Biochemist: The target is the citrate lyase acyl carrier protein of Leuconostoc mesenteroides subsp. cremoris. The site spans several strands, neighboring loops and the edge of a helix, and the binder is an antibody Fv.

The target sequence is: MEIKKTAIAGTLESSDVQIMLSKGTVGVEFDLVSDVAKQFADDIKSTIKETLGLYGIENAVVKVVDKGALDMVIKARTLTAIQRALDAVDQPNWEVL

The starting heavy and light chains are: VH: QVQLQESGPGLVKPSETLSLTCTVSGFSIDDYALHWVRQAPGKGLEWLGVIFYDGETRYNTPFTSRLTISVDTSKNQFSLKLSSVTAADTAVYYCARDDGLGFDHWGQGTLVTVSS VL: EIVLTQSPDFQSVTPKEKVTITCRASQSVIKALHWYQQKPDQSPKLLIKHASTLESGIPSRFSGSGSGTDFTLTINSLEAEDAATYYCQQGILFPYTFGQGTKLEIK

Structure prediction before any mutation:
Amino acid sequence: MEIKKTAIAGTLESSDVQIMLSKGTVGVEFDLVSDVAKQFADDIKSTIKETLGLYGIENAVVKVVDKGALDMVIKARTLTAIQRALDAVDQPNWEVL
Amino acid sequence: QVQLQESGPGLVKPSETLSLTCTVSGFSIDDYALHWVRQAPGKGLEWLGVIFYDGETRYNTPFTSRLTISVDTSKNQFSLKLSSVTAADTAVYYCARDDGLGFDHWGQGTLVTVSS
Amino acid sequence: EIVLTQSPDFQSVTPKEKVTITCRASQSVIKALHWYQQKPDQSPKLLIKHASTLESGIPSRFSGSGSGTDFTLTINSLEAEDAATYYCQQGILFPYTFGQGTKLEIK
Repeated sequence: MEIKKTAIAGTLESSDVQIMLSKGTVGVEFDLVSDVAKQFADDIKSTIKETLGLYGIENAVVKVVDKGALDMVIKARTLTAIQRALDAVDQPNWEVL
Repeated sequence: QVQLQESGPGLVKPSETLSLTCTVSGFSIDDYALHWVRQAPGKGLEWLGVIFYDGETRYNTPFTSRLTISVDTSKNQFSLKLSSVTAADTAVYYCARDDGLGFDHWGQGTLVTVSS
Repeated sequence: EIVLTQSPDFQSVTPKEKVTITCRASQSVIKALHWYQQKPDQSPKLLIKHASTLESGIPSRFSGSGSGTDFTLTINSLEAEDAATYYCQQGILFPYTFGQGTKLEIK
């Protein structure tokens, strides 16, 4: 699947994460700012890339502002951002045809 | 050909609401984050806010109580309303699109003067 | 809010010279730093996106470098048409912010 729409999910509240997805062309590119130590930044990126991979998304621009979110919150916000970014998918076949 | 074009009244009275529309062509308005930026005469650029296609917005802190940005995807338009204006709101207002890697296309800008 | 401080505010330069403009962020913006050119009575034009990527259609004499807090825009051999005001802009944290601008004049 391909990201076509720029979308945002999450908040800047404590223990949350804000994720912005935009169309990409050169793989998954990250800009990540986090309240946690640098050693966890790779874990955050890996979680997001894995979640994008569940949708077969190979290209995206990803901006992440993490306020100490747990892994499950990062996954949830990434899923919401993906669902919003894909909302421009055409009507289901059974309605268009 | 990507185009953005600001439109609206060039003169607004103090205490009233400034209302502008940006009409886009050459791209789907749904696909990009859409921004308003202003520039007071002889001054620098000031970011006002952004809207996403689903109606999510973020506003610059001084404007959170006065600024509303909205989108009408069926008309390829998004708009700005700034309430309770003063002379300090006199500026050129730009709309711009954002692909996540900068504002790659801007409107030509429209001057709005706040005066009695 | 992330404050971007440009240096210098103003520079008068001779054609063919190398020009360097700096932008310093009050906190890390990683590589989410973009450069714009604005000529008198015109809209800003994107030159460099994501710290160092040249926007399509921009002459190769323009380049950008840096990450984190310290960024540089370089014009390798200044042309007369490069007389303009230059702005940096961070795109990582809302509210997005611009530097105060650097005005370049020829001669």

How should I read the results?

Structural biologist: Every structure and every effect on binding here is computed, not measured. Each trial mutates the parent, meaning the best design so far. Numbering runs sequentially along each chain, without an antibody scheme.

Biochemist: Trial 1 is Y to V at heavy position 53. What does the tyrosine do?

Structural biologist: It lies against target K5, R84 and D87, hydrogen bonding to D87 and the R84 backbone. Valine is predicted to destabilize the complex. It only grazes target T6 and R84, probably because it lacks both reach and a side-chain hydrogen bond donor.

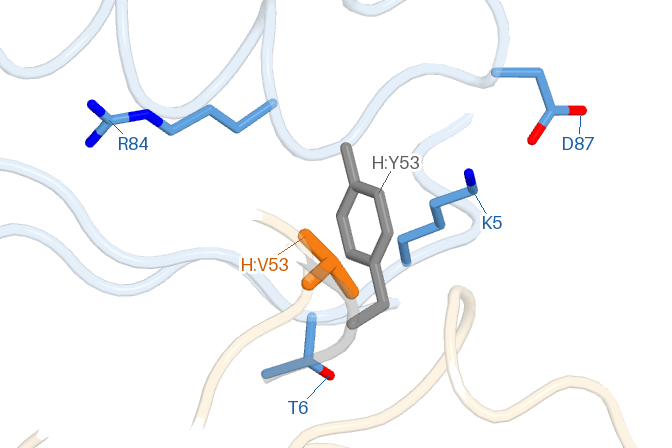
Y to V at heavy position 53, with the old side chain gray, the new one orange, and target K5, T6, R84 and D87 blue. Only one of the repeated predictions is pictured each time, with dashes for its possible hydrogen bonds; only those that persist from model to model count as bonds in the text.

Biochemist: What about A to Y at heavy position 33?

Structural biologist: The alanine just brushes target T6. The mutation is predicted to destabilize the complex greatly. No reliable binding arrangement emerges, so crowding by the large ring is only a guess.

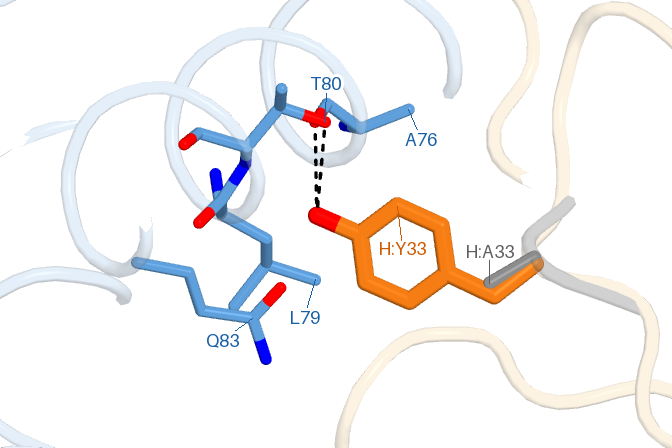
A to Y at heavy position 33, with the old binder overlaid on the new pose near target A76, L79, T80 and Q83.

Biochemist: And D to E at heavy position 31?

Structural biologist: The aspartate contacts target K4, forms a salt bridge with K5 and pairs backbones with T6. Glutamate is predicted to stabilize the complex and joins the parent. It keeps a backbone hydrogen bond to target T6, while heavy D30 gains contacts with target K5 and T6, and heavy E56 bridges to target R84. The benefit may come from these other residues settling in.

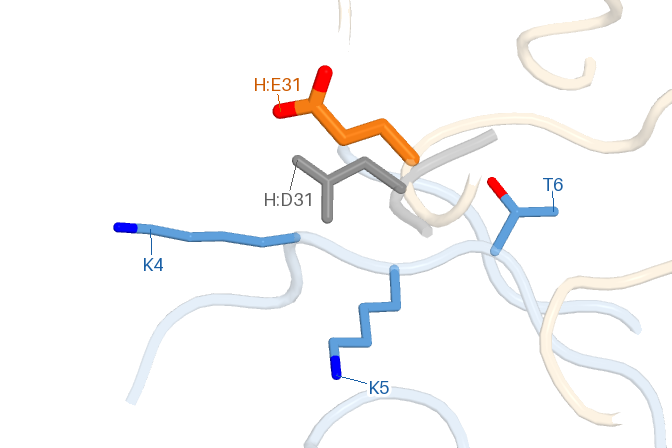
D to E at heavy position 31, beside target K4, K5 and T6.

Biochemist: Trial 4 is E to F at heavy position 31. What happens?

Structural biologist: Replacing the glutamate, with its backbone bond to target T6, is predicted to destabilize the complex severely. The antibody sits differently, with phenylalanine against target V73 and R77. A hydrophobic ring plausibly suits the original lysine-rich loop less than either acid does.

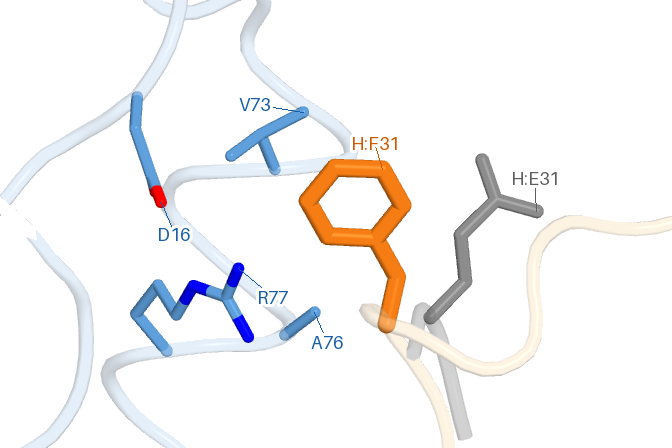
E to F at heavy position 31, with the old binder overlaid on the new pose near target D16, V73, A76 and R77.

Biochemist: How does D to Q at heavy position 30 fare?

Structural biologist: The aspartate rests against target K5, forms a salt bridge with it and bonds to the T6 backbone. The prediction is that glutamine destabilizes the complex. It preserves the packing and backbone bond but offers the lysine only a neutral hydrogen bond, suggesting that the charge matters.

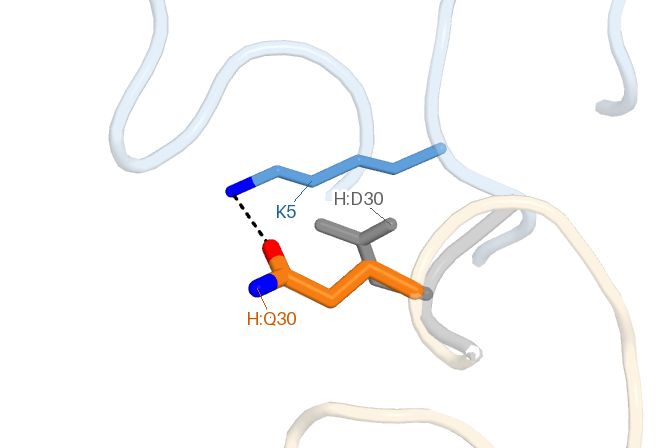
D to Q at heavy position 30, beside target K5.

Biochemist: And F to I at heavy position 52?

Structural biologist: The ring covers target T6, A7, I8 and M20. Isoleucine is predicted to destabilize the complex slightly. Of those contacts it retains only I8, so its shape probably covers this patch less well.

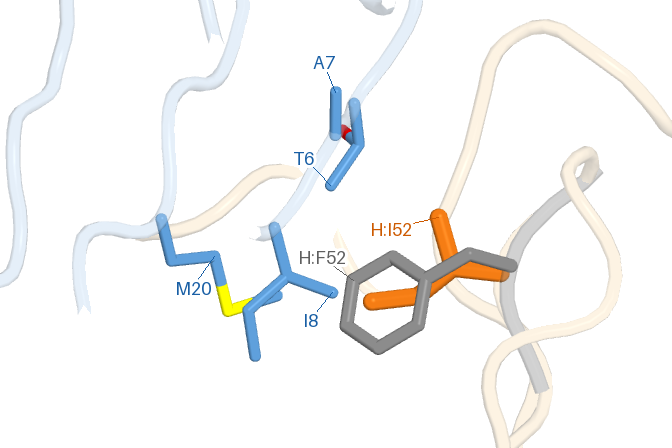
F to I at heavy position 52, with target T6, A7, I8 and M20.

Biochemist: Trial 7 is F to N at light position 94. What is nearby?

Structural biologist: The phenylalanine skims target I8, L12 and Q18. Asparagine is predicted to destabilize the complex greatly, and the antibody cannot be placed with confidence. Such faint contacts don't explain the loss, though the ring might support its own loop.

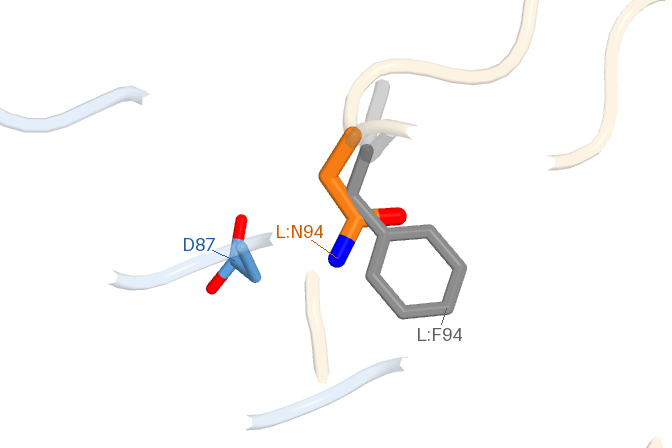
F to N at light position 94, with the old binder overlaid on the new pose near target D87.

Biochemist: What comes of R to S at heavy position 58?

Structural biologist: The arginine leans on target I8 and hydrogen bonds to Q18 and the G10 backbone. This mutation is predicted to destabilize the complex. Serine seems too short to hold any lasting contact, and the salt bridge from heavy E56 to target R84 also disappears.

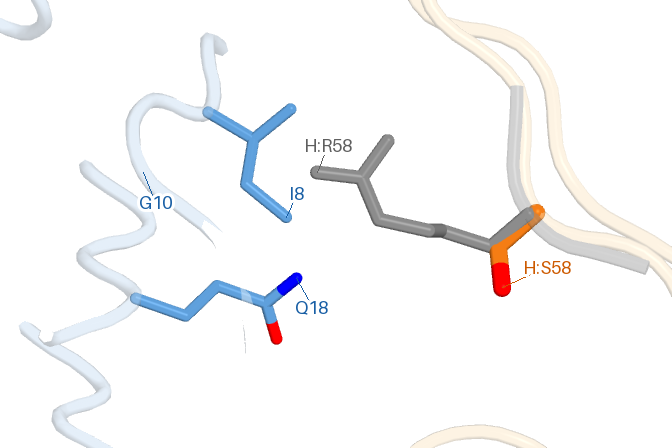
R to S at heavy position 58, with target I8, G10 and Q18.

Biochemist: And D to W at heavy position 54?

Structural biologist: The aspartate forms a salt bridge with target R84. Predicted stability is about the same with tryptophan, so the parent stays. The ring spreads over target A7, I8, R84 and V89, and that packing may offset the lost charge pair.

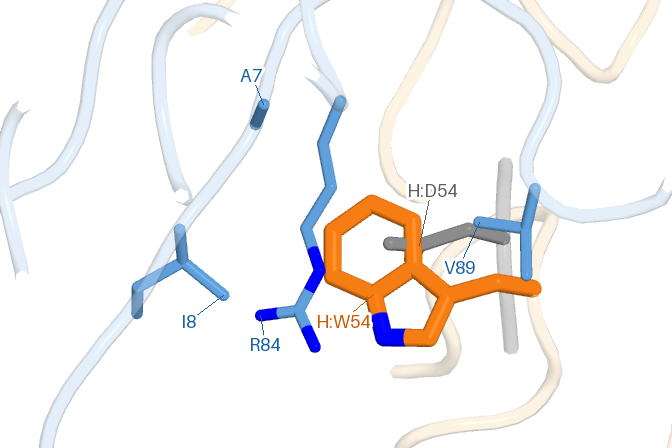
D to W at heavy position 54, with target A7, I8, R84 and V89.

Biochemist: Trial 10 is E to W at heavy position 56. How does it compare?

Structural biologist: The glutamate touches target I8 and pairs with R84. Here tryptophan is predicted to destabilize the complex strongly. It still meets target I8, but the salt bridge goes, as do heavy Y53's packing and heavy D54's bridge at target R84. Heavy R58 also releases target G10. The bulk probably disturbs this whole network.

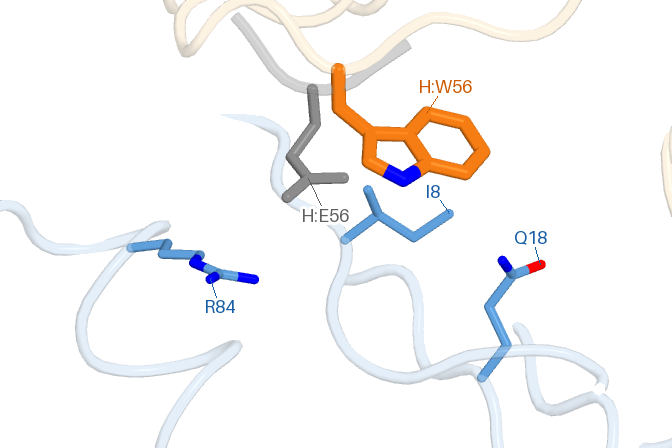
E to W at heavy position 56, with target I8, Q18 and R84.

Biochemist: What about R to Q at heavy position 58?

Structural biologist: The parent's arginine reaches target I8, G10 and Q18. Glutamine is predicted to leave stability essentially unchanged and is not kept. It merely grazes target Q18, so the arginine's bonds appear dispensable. Length may explain why it fares better than serine, but the contacts don't settle that.

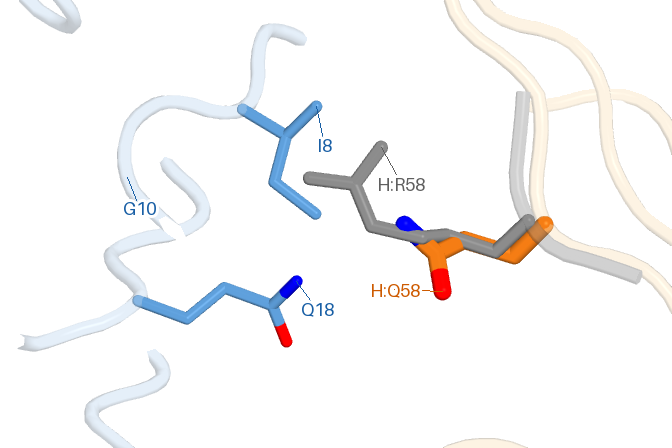
R to Q at heavy position 58, with target I8, G10 and Q18.

Biochemist: And I to G at light position 30?

Structural biologist: The isoleucine sits against target L32 and V33. Glycine is predicted to stabilize the complex slightly and is carried forward. It hardly reaches target V33, but light A32 now meets target D31 and light I92 meets target K63, while some heavy-chain polar contacts come and go. Removing bulk may let the light chain settle closer.

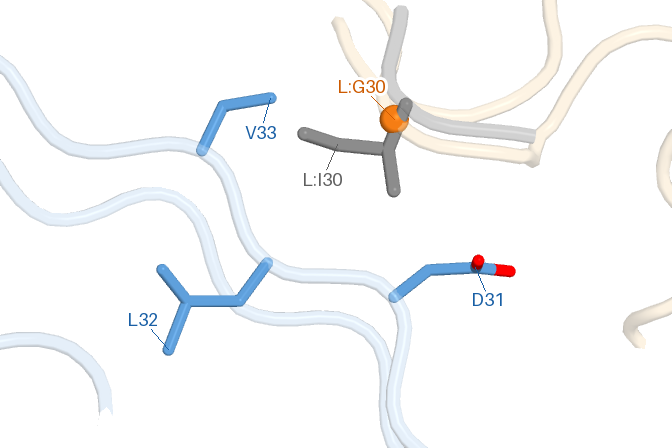
I to G at light position 30, with target D31, L32 and V33.

Biochemist: Trial 13 is D to T at heavy position 98. What does it do?

Structural biologist: The aspartate has only marginal contact with target M20 and K63. A large destabilization of the complex is predicted. Threonine makes no persistent target contact, and the antibody binds in another pose. The acid might shape the third heavy loop or complement the lysine's charge, but direct contacts explain little.

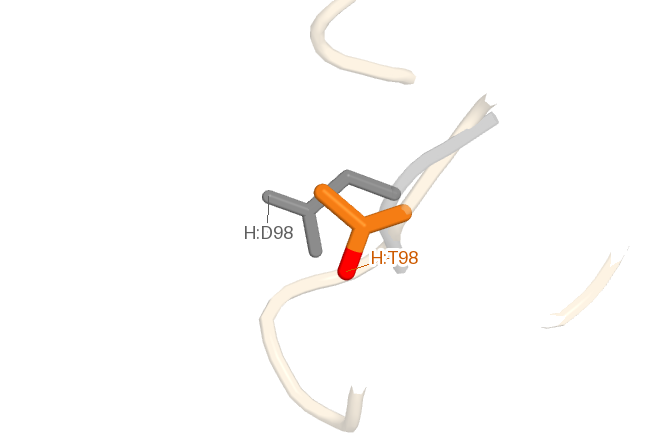
D to T at heavy position 98, with the old binder overlaid on the new pose and no target residue close enough to draw.

Biochemist: What of A to P at heavy position 33?

Structural biologist: In this parent, alanine lightly touches target T6 and M20. Proline is predicted to destabilize the complex. It presses on target T6, while heavy D30 loses packing with target K5 and heavy F52 with target A7. As tyrosine also fares poorly, the position may need a small residue that leaves the loop undisturbed.

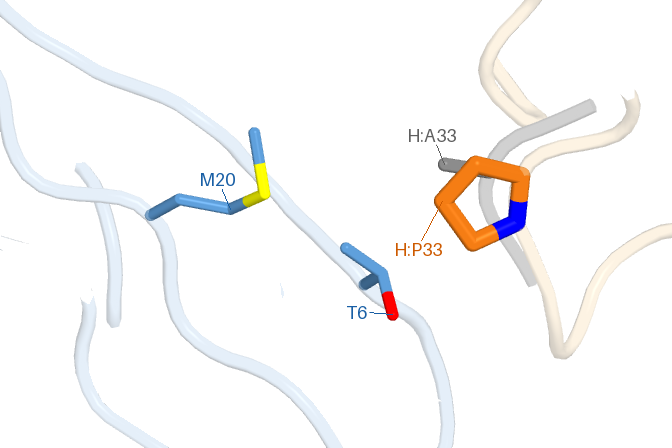
A to P at heavy position 33, with target T6 and M20.

Biochemist: And V to I at light position 29?

Structural biologist: Valine just reaches target V33. The mutation is predicted neither to stabilize nor to destabilize the complex appreciably, so valine stays. Isoleucine makes the same glancing contact, and its extra carbon apparently adds little.

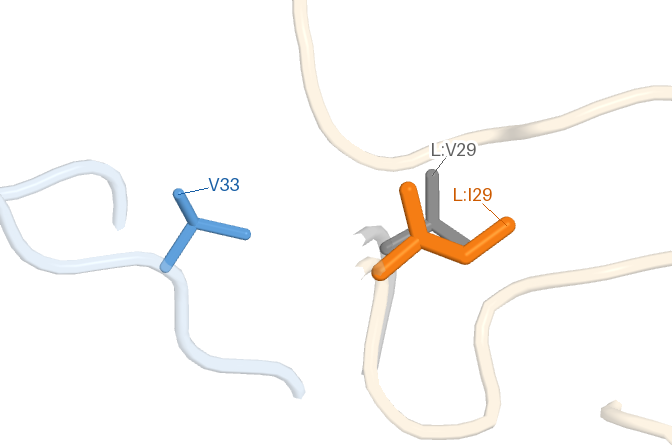
V to I at light position 29, beside target V33.

Biochemist: How about G to S at light position 91?

Structural biologist: The glycine backbone hydrogen bonds to target K63. Predicted stability hardly moves, and the parent is retained. Serine keeps that bond and adds another to the same lysine, but heavy F52 loses contact with target A7 and heavy Y53 its bond to target D87. The changes may cancel.

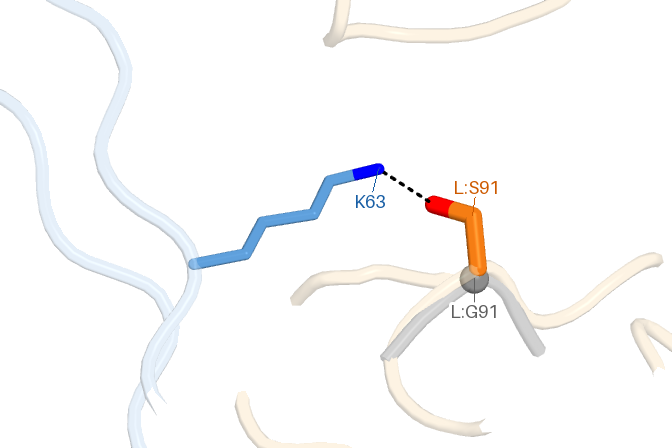
G to S at light position 91, beside target K63.

Biochemist: Trial 17 is Y to H at heavy position 53. What follows?

Structural biologist: The tyrosine contacts target K5, R84 and D87, bonding to the latter two. Histidine is predicted to stabilize the complex slightly and enters the parent. It keeps the target K5 packing and R84 backbone bond, and heavy E31 gains a backbone pairing with target T6. Given valine's result, a ring that donates a hydrogen bond seems more important than reaching target D87.

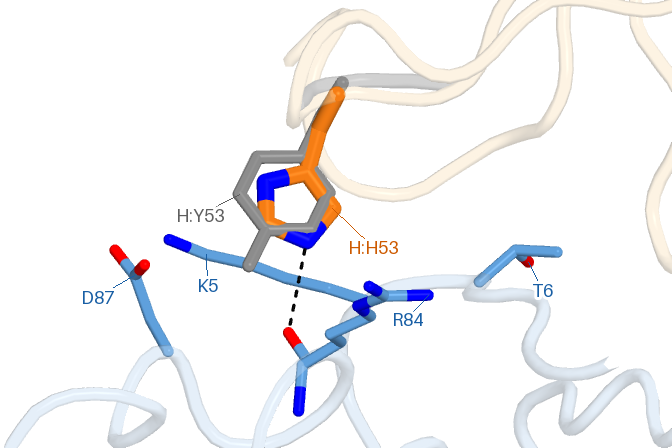
Y to H at heavy position 53, with target K5, T6, R84 and D87.

Biochemist: And F to L at heavy position 52?

Structural biologist: Phenylalanine still spans target T6, A7, I8 and M20. The complex is predicted to be about as stable with leucine, which is not adopted. Leucine holds the first three contacts, and light F94 picks up target M20. Branching farther from the backbone than isoleucine may let it mimic the ring better.

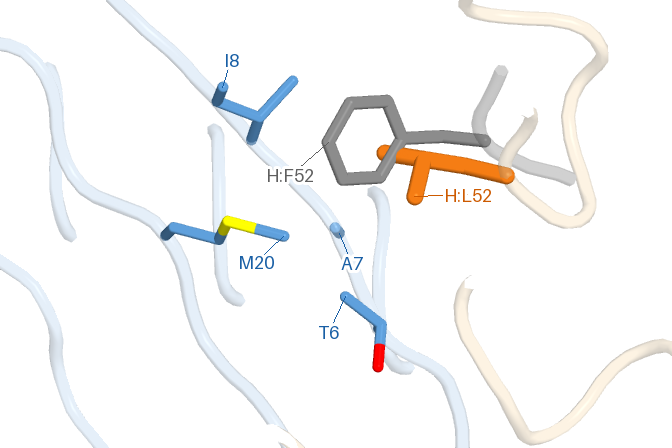
F to L at heavy position 52, with target T6, A7, I8 and M20.

Biochemist: Which design is best overall?

Structural biologist: It combines D to E at heavy position 31, Y to H at heavy position 53 and I to G at light position 30. Together they are predicted to stabilize the complex greatly relative to the start, with a confidently modelled interface.

Its sequences are: VH: QVQLQESGPGLVKPSETLSLTCTVSGFSIDEYALHWVRQAPGKGLEWLGVIFHDGETRYNTPFTSRLTISVDTSKNQFSLKLSSVTAADTAVYYCARDDGLGFDHWGQGTLVTVSS VL: EIVLTQSPDFQSVTPKEKVTITCRASQSVGKALHWYQQKPDQSPKLLIKHASTLESGIPSRFSGSGSGTDFTLTINSLEAEDAATYYCQQGILFPYTFGQGTKLEIK

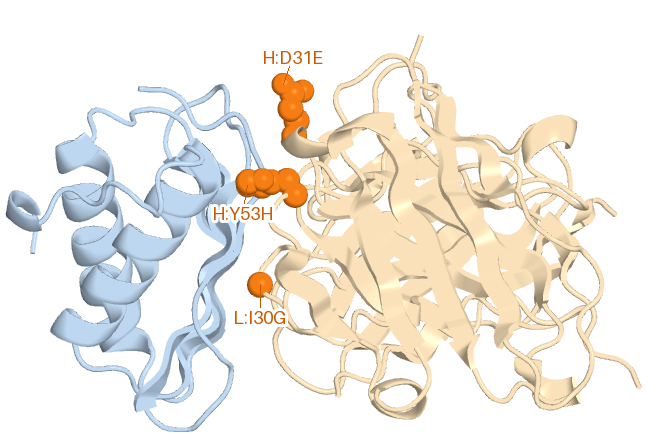
The whole final complex, with the target pale blue, the binder pale orange and side chains that differ from the start as orange spheres.

Biochemist: So what does this target want from a binder?

Structural biologist: The predictions favor acids at heavy positions 30 and 31, beside target K5 and T6, and phenylalanine or leucine at heavy 52 over target T6 to I8. Around target R84, they favor a hydrogen-bonding ring at heavy 53 and glutamate over tryptophan at heavy 56, while heavy 54 accepts aspartate or tryptophan. Heavy 58 takes a long polar side chain.

Target K63 is held by the backbones of heavy G100 and light G91 and by light Y96. Around it, heavy L101 and light I92 and L93 supply hydrophobic packing, and light H50 bonds to target D31, though of these positions only light 91 is varied. Glycine has a slight edge at light 30.

The predictions disfavor phenylalanine at heavy 31, tyrosine or proline at heavy 33, and short side chains at heavy 53 and 58. They also favor keeping heavy D98 and light F94, which seem to matter far more than their faint contacts suggest.